# Editing a nanobody against poly(3-hydroxybutyrate) depolymerase

The target is poly(3-hydroxybutyrate) depolymerase from Rhodocyclales, possibly a single domain of it.

Target sequence: MSDIVITRKHTLGLRKARAAAERVAADLQARFDLVYTWSDSNSLVFDRPGVAGQLALARHEVALTVRLGLFYRPFRAALEDEIHAYFDREFAG

Starting nanobody, numbered sequentially: QVQLVESGGGLVQAGGSLRLSCAASGRIFSILQSAWFRQAPGKEREFVAAVRRGGSTLYADSVKGRFTISRDNAKNTVFLQMNSLKPEDTAVYYCAALIRYDRDGTIVIGLYWGQGTQVTVSS

The predicted pose of the binder on its target:
Amino acid sequence: MSDIVITRKHTLGLRKARAAAERVAADLQARFDLVYTWSDSNSLVFDRPGVAGQLALARHEVALTVRLGLFYRPFRAALEDEIHAYFDREFAG
Amino acid sequence: QVQLVESGGGLVQAGGSLRLSCAASGRIFSILQSAWFRQAPGKEREFVAAVRRGGSTLYADSVKGRFTISRDNAKNTVFLQMNSLKPEDTAVYYCAALIRYDRDGTIVIGLYWGQGTQVTVSS
């Protein structure tokens, strides 16, 4: 069961959505010291001890799921708020 | 780097009180949320209490009504007031904080832990 689920509608189309997803992923990697990789053409996976996630792209939607280790769960709401800000910046509209 | 330093632990008899402090130092832009965890010998570390920057709080059921978490944003310090202490509260208490800080020009968010302070409640 995911601890954080964020879904956004978008009108970018897949090519621009992939670029936006890469910018979000790069920000998350830099800010949270995690590693991301494309698992296929429309999915990114994130990993570090205590945090795992996936960002999935569709033509009109992006979805992020994150699972938090026990010690991160009390911080779920604060983490979710920070991630929403990145998504609002990249997927607004 | 960011450091968290706990203080205020010690030996106290059952029914007594202690006040723990945790001071954060470093190039901190903001502390998004602070929390206390505890770990008794042979047990897993467990959540005790949390406070967000805006002041809202969350408590484990086992401490609700006896413990109060608070923060002083000006001093980057979080407190845990522990009243009506029981022998089962005996543990190492750890401060943790989700902190936005400057790392060489990049704003980074990290979860930081203190070294822990021992609280021992004698019966």
């Amino acid at each position: 069961m995911s601890d954080i689920v964020i879904t956004r509608k978008h009108t970018l189309g897949l090519r621009k959505a992939r670029a936006a997803a890469e910018r979000v992923a790069a920000d998350l990697q830099a800010r949270f010291d995690l590693v991301y990789t494309w698992s296929d053409s429309n999915s990114l996976v994130f990993d570090r001890p205590g945090v795992a996630g996936q960002l999935a792209l569709a033509r009109h939607e992006v979805a992020l799921t994150v699972r938090l280790g026990l010690f991160y769960r009390p911080f779920r709401a604060a983490l979710e708020d920070e991630i929403h800000a990145y998504f609002d910046r990249e997927f607004a509209g | 780097q960011v450091q968290l330093v706990e203080s205020g632990g010690g030996l106290v008899q059952a029914g007594g009180s202690l006040r723990l402090s945790c001071a954060a130092s470093g190039r901190i832009f903001s502390i998004l949320q602070s929390a206390w965890f505890r770990q008794a010998p042979g047990k897993e570390r467990e959540f005790v209490a949390a406070v967000r920057r805006g002041g809202s709080t969350l408590y484990a059921d086992s401490v609700k009504g006896r413990f109060t978490i608070s923060r002083d944003n000006a001093k980057n310090t979080v407190f845990l007031q522990m009243n009506s202490l029981k022998p089962e509260d005996t543990a190492v208490y750890y401060c943790a904080a989700l902190i936005r800080y400057d790392r060489d020009g990049t704003i980074v968010i990290g979860l930081y832990w203190g070294q822990g302070t021992q609280v021992t409640v004698s019966s």

All structures and binding effects here are computed predictions, not experimental measurements.

## Leu111 to Gln

The binder's Leu111, in CDR3, rests against target Tyr72 and Phe75. What verdict would you give Gln here?

Prediction: Unfavourable; binding goes down. No reliable pose emerges, but a polar amide probably suits these aromatic rings poorly.

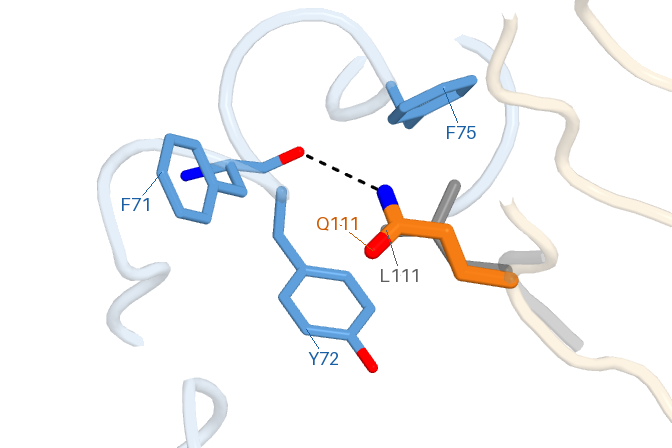
Leu111 to Gln beside Phe71, Tyr72 and Phe75, with the old side chain gray, the new one orange and target residues blue. The close-ups each come from a single predicted structure, whose polar contacts are dashed; a bond that most other predictions lack is treated as absent in the text.

## Gln33 to Ala

The binder's Gln33, in CDR1, hydrogen-bonds to the backbone of target Pro74 and touches Phe75. If you tried Ala, what would you anticipate?

Prediction: An improvement, making this the parent. Ala keeps the Phe75 contact, while the hydrogen bond goes and binder Val108 eases off target Arg31. A small nonpolar group may fit better beside the ring.

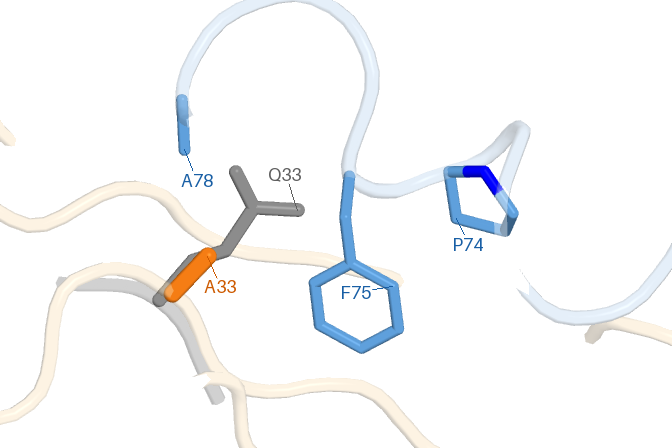
Gln33 to Ala near target Pro74, Phe75 and Ala78.

## Arg52 to Trp, Ala96 to Phe, Leu98 to Ile

Arg52, in the binder's CDR2, touches target Ala77 and forms a salt bridge with Asp81. In CDR3, Ala96 and Leu98 meet target Phe75, and Leu98 also reaches Leu79. How do these edits affect the favourability of binding?

Prediction: It drops sharply. The variant cannot be placed with confidence. Two added rings may crowd the interface, but no single edit can be blamed.

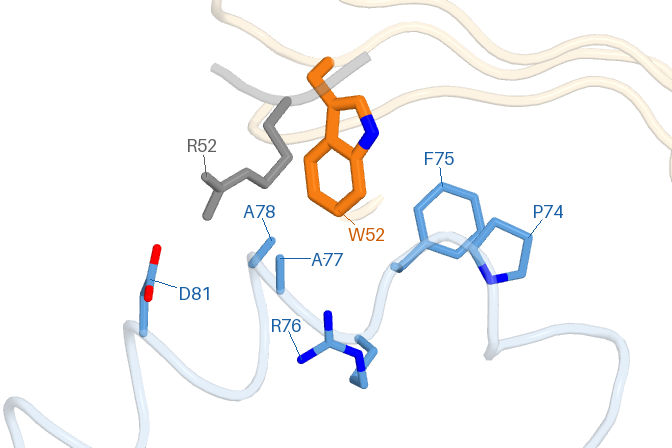
Arg52 to Trp near target Ala77, Ala78 and Asp81.

## Ile28 to Asn, Arg52 to Glu, Tyr101 to Gln

Binder Ile28 (CDR1) and Tyr101 (CDR3) make no lasting target contact, while Arg52 meets target Ala77 and Asp81. Do these edits disrupt association?

Prediction: No, association is promoted, and all three enter the parent. Asn28 and Gln101 remain uninvolved, and Glu52 puts a like charge near Asp81, which hardly explains a gain. Elsewhere, binder Ile107 and Leu111 gain packing against target Arg31 and Phe71, respectively. The credit cannot be divided.

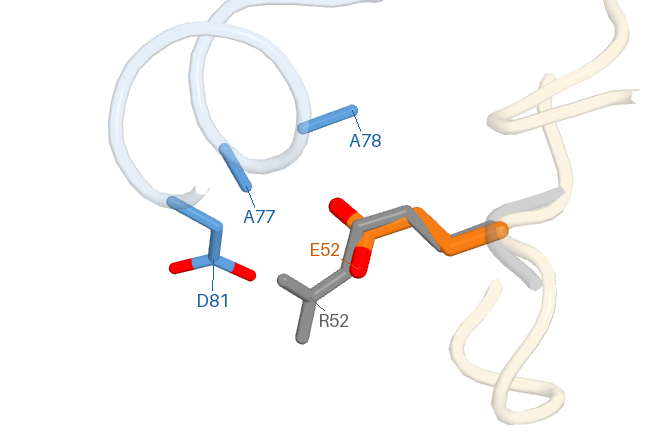
Arg52 to Glu near target Ala77, Ala78 and Asp81.

## Arg100 to Tyr

Arg100, in the binder's CDR3, just grazes target Glu82. What does Tyr do to the strength of the complex?

Prediction: Weakens it. Tyr only brushes target Arg31, and the positive charge near Glu82 may be missed.

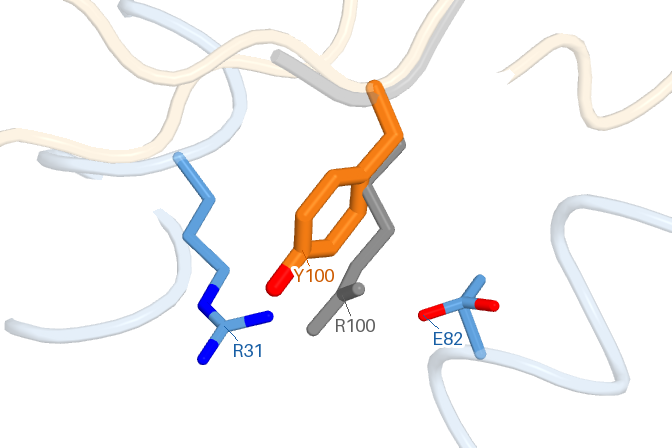
Arg100 to Tyr near target Arg31 and Glu82.

## Leu111 to Trp

Binder Leu111 now lies against target Phe71, Tyr72 and Phe75. Gain, loss or no change from Trp?

Prediction: A large loss. Trp keeps Tyr72 and Phe75 but loses Phe71, and binder Ile109 loses its backbone hydrogen bond with target Arg31. The bulky ring probably displaces CDR3.

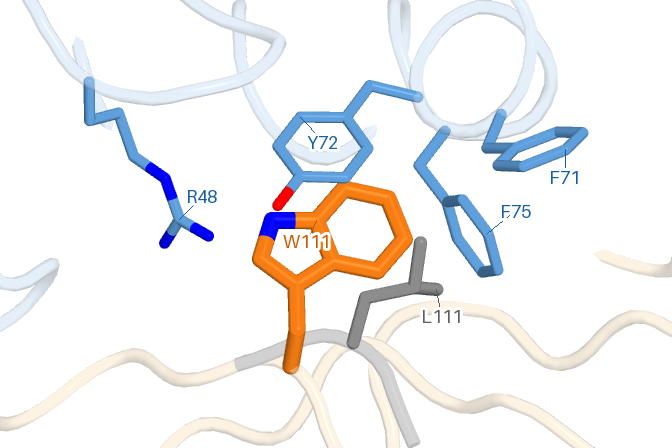
Leu111 to Trp beside target Phe71, Tyr72 and Phe75.

## Ala33 to Tyr, Leu98 to Val, Leu111 to Trp

All three binder residues touch target Phe75; Leu98 also meets Leu79, and Leu111 meets Phe71 and Tyr72. What is your verdict on this combination?

Prediction: Very unfavourable; binding falls steeply. No dependable pose is found. Trp111 is already costly alone, and the other edits fail to rescue it.

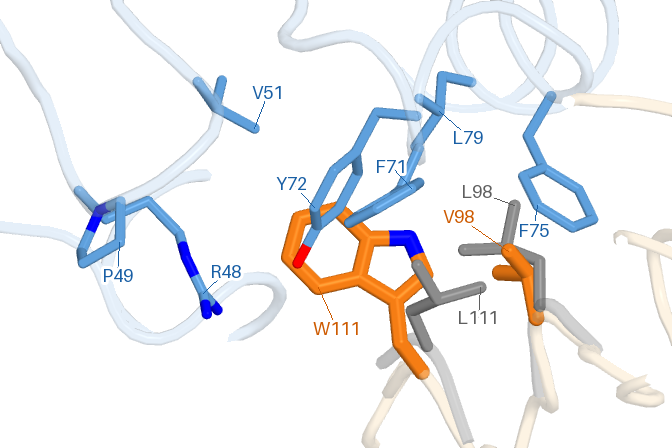
Leu111 to Trp and Leu98 to Val, overlaid on the parent's pose, near target Phe71, Tyr72, Phe75 and Leu79.

## Ala96 to Asp

Binder Ala96 makes only glancing contact with target Phe75. What outcome would you expect from Asp?

Prediction: A steep decline. Asp presses against Phe75, and the binder's framework Trp113 loses target Phe71. Burying a charge beside a nonpolar ring is the likely cost.

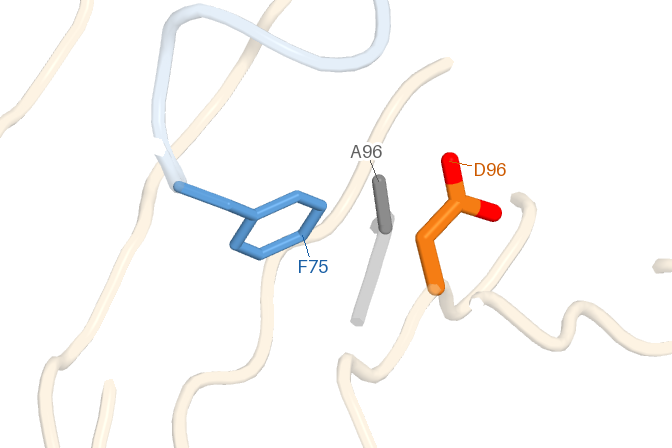
Ala96 to Asp beside target Phe75.

## Leu98 to Val

Binder Leu98 sits against target Phe75 and Leu79. How does Val alone affect the favourability of binding?

Prediction: It goes far down. Val retains Phe75 but seems too short to reach Leu79.

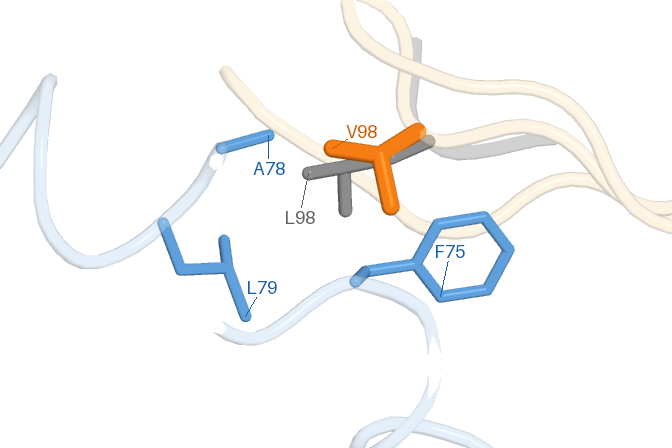
Leu98 to Val near target Phe75, Ala78 and Leu79.

## Leu98 to Met

The parent's Leu98 spans target Phe75 and Leu79. Does Met disrupt association?

Prediction: Yes, association suffers. Met keeps both contacts and adds target Tyr72, so lost contacts are no explanation. Its flexible chain may fit less snugly.

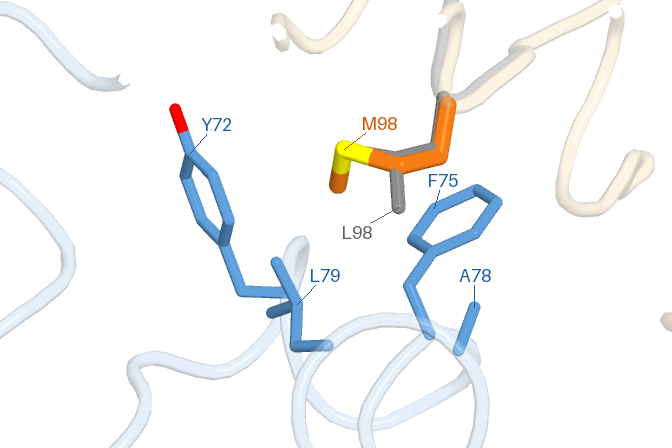
Leu98 to Met near target Tyr72, Phe75 and Leu79.

## Val108 to Lys

Val108, in the binder's CDR3, skims target Ala30 and Arg31. What does Lys do to the strength of the complex?

Prediction: Strengthens it, and Lys108 joins the parent. It hydrogen-bonds to the backbone of Ala30 and forms a salt bridge with target Asp33. Its length and charge apparently let it use polar partners that Val cannot.

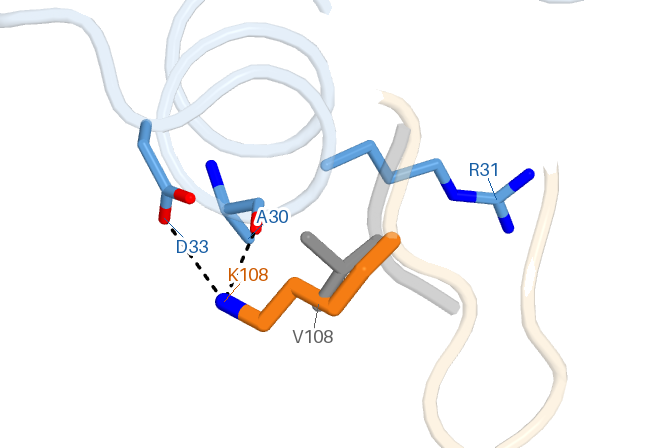
Val108 to Lys near target Ala30, Arg31 and Asp33.

## Ile107 to Val

Ile107, in the binder's CDR3, leans on target Arg31. Gain, loss or no change from Val?

Prediction: Essentially no change, so the parent stays. Val keeps the contact, suggesting that the extra carbon of Ile matters little.

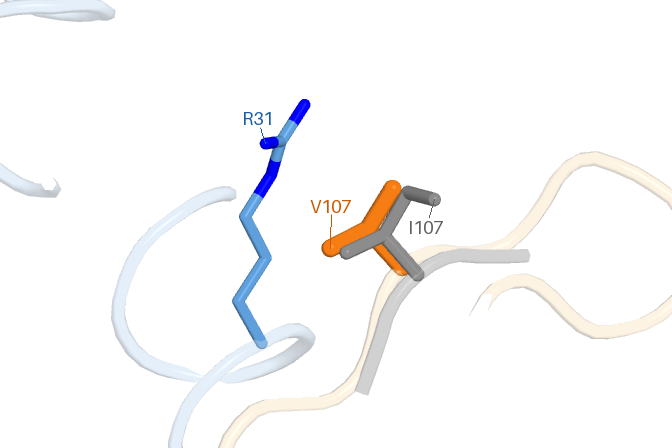
Ile107 to Val beside target Arg31.

## Leu111 to Ala

Binder Leu111 touches the rings of target Phe71, Tyr72 and Phe75. How would you judge Ala?

Prediction: Very unfavourable; binding drops sharply. Only the Tyr72 contact survives, so a methyl group probably leaves this site underfilled.

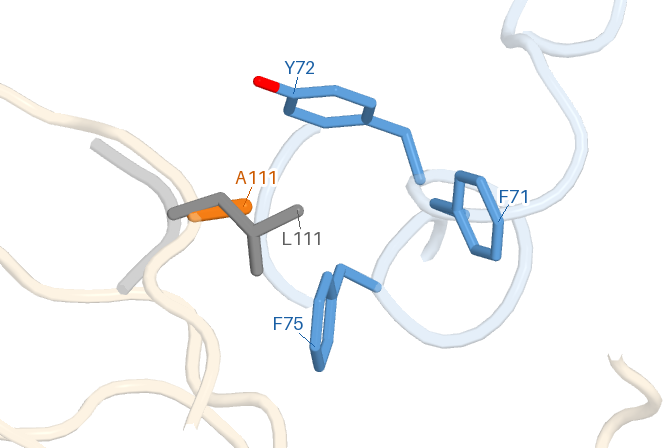
Leu111 to Ala beside target Phe71, Tyr72 and Phe75.

## Leu98 to Phe

Binder Leu98 contacts target Phe75 and Leu79. If you tried Phe, what would you anticipate?

Prediction: A decline. Phe keeps both partners and adds target Ala78. As with Met, touching more does not help, which suggests that the shape of Leu matters.

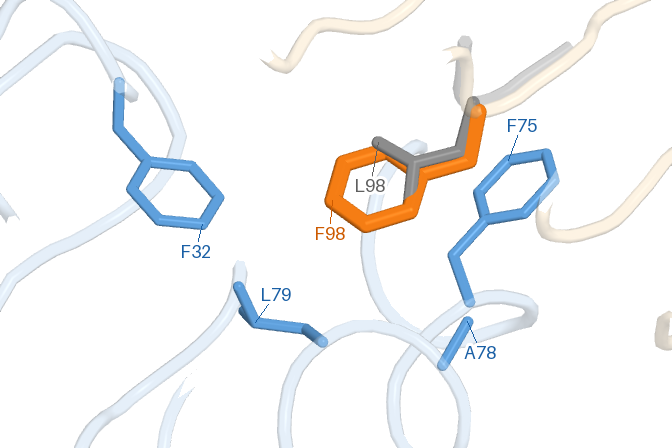
Leu98 to Phe near target Phe75, Ala78 and Leu79.

## Phe29 to Leu, Leu58 to Asn, Ile107 to Val

Binder Phe29 (CDR1) and Leu58 (CDR2) have no steady partner on the target, while Ile107 rests on target Arg31. How is the favourability of binding affected?

Prediction: It is about the same, and the parent is kept. Val107 still meets Arg31 and the other two remain uninvolved, which probably explains the flat result.

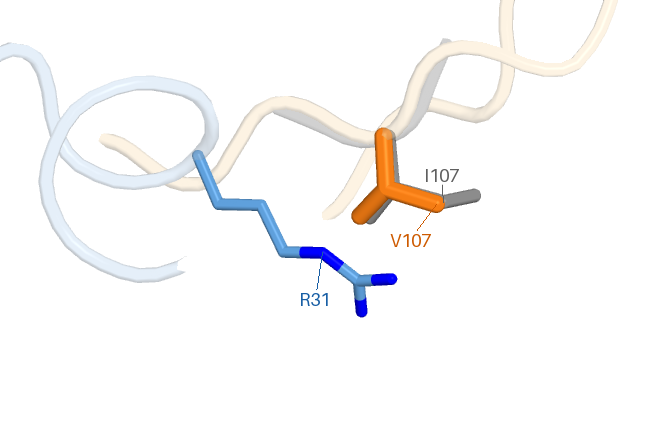
Ile107 to Val beside target Arg31.

## Leu32 to Asn, Ser34 to Thr, Lys108 to Ile

In the binder's CDR1, Leu32 lies against target Glu82 and Ser34 grazes Phe75. Binder Lys108 bonds with target Ala30 and Asp33. Do these edits disrupt association?

Prediction: Yes, severely. Asn32 hydrogen-bonds to Glu82 and Thr34 still grazes Phe75, but Ile108 only brushes Ala30 and Arg31. Losing the lysine's bonds plausibly contributes, though this trial does not isolate it.

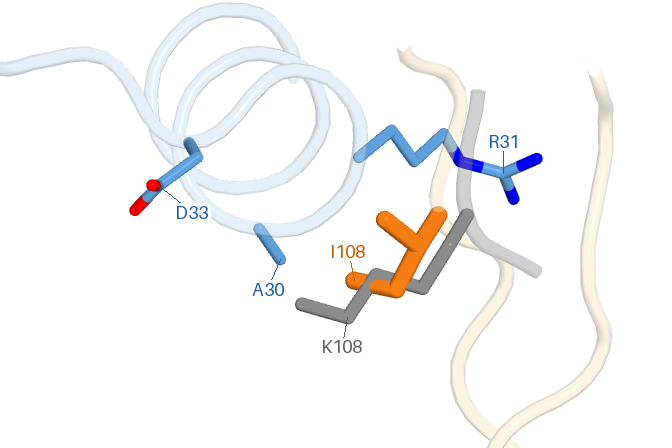
Lys108 to Ile near target Ala30, Arg31 and Asp33.

## The best design

The best design carries Ile28 to Asn, Gln33 to Ala, Arg52 to Glu, Tyr101 to Gln and Val108 to Lys. It is predicted to bind far better than the start, with moderate confidence in the modelled interface.

Final sequence: QVQLVESGGGLVQAGGSLRLSCAASGRNFSILASAWFRQAPGKEREFVAAVERGGSTLYADSVKGRFTISRDNAKNTVFLQMNSLKPEDTAVYYCAALIRQDRDGTIKIGLYWGQGTQVTVSS

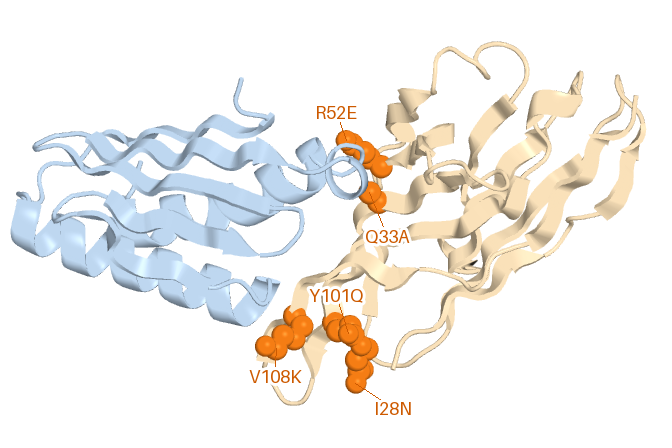
The final complex, with the target pale blue, the binder pale orange and side chains that differ from the start as orange spheres.

## What does this target want from a binder?

The predictions favour closely fitted nonpolar side chains around target Phe71, Tyr72, Pro74, Phe75 and Leu79. Leu outperforms every replacement tried at binder positions 98 and 111, and Ala suits 33 and 96, beside Phe75. The binder's Ala35, Phe37, Arg45, Phe47 and Trp113 also cover this patch, though they go untested.

At the polar edge, the predictions favour binder Lys108 for target Ala30 and Asp33, and binder Arg100, which forms a salt bridge with target Glu82 in the final model despite lying near Arg31. Either Ile or Val serves at binder position 107, and the backbone hydrogen bond from binder Ile109 to target Arg31 appears worth preserving.

They argue against burying a charge beside Phe75, putting a polar group at position 111, and shrinking or enlarging either key leucine, even when a larger residue touches more of the target.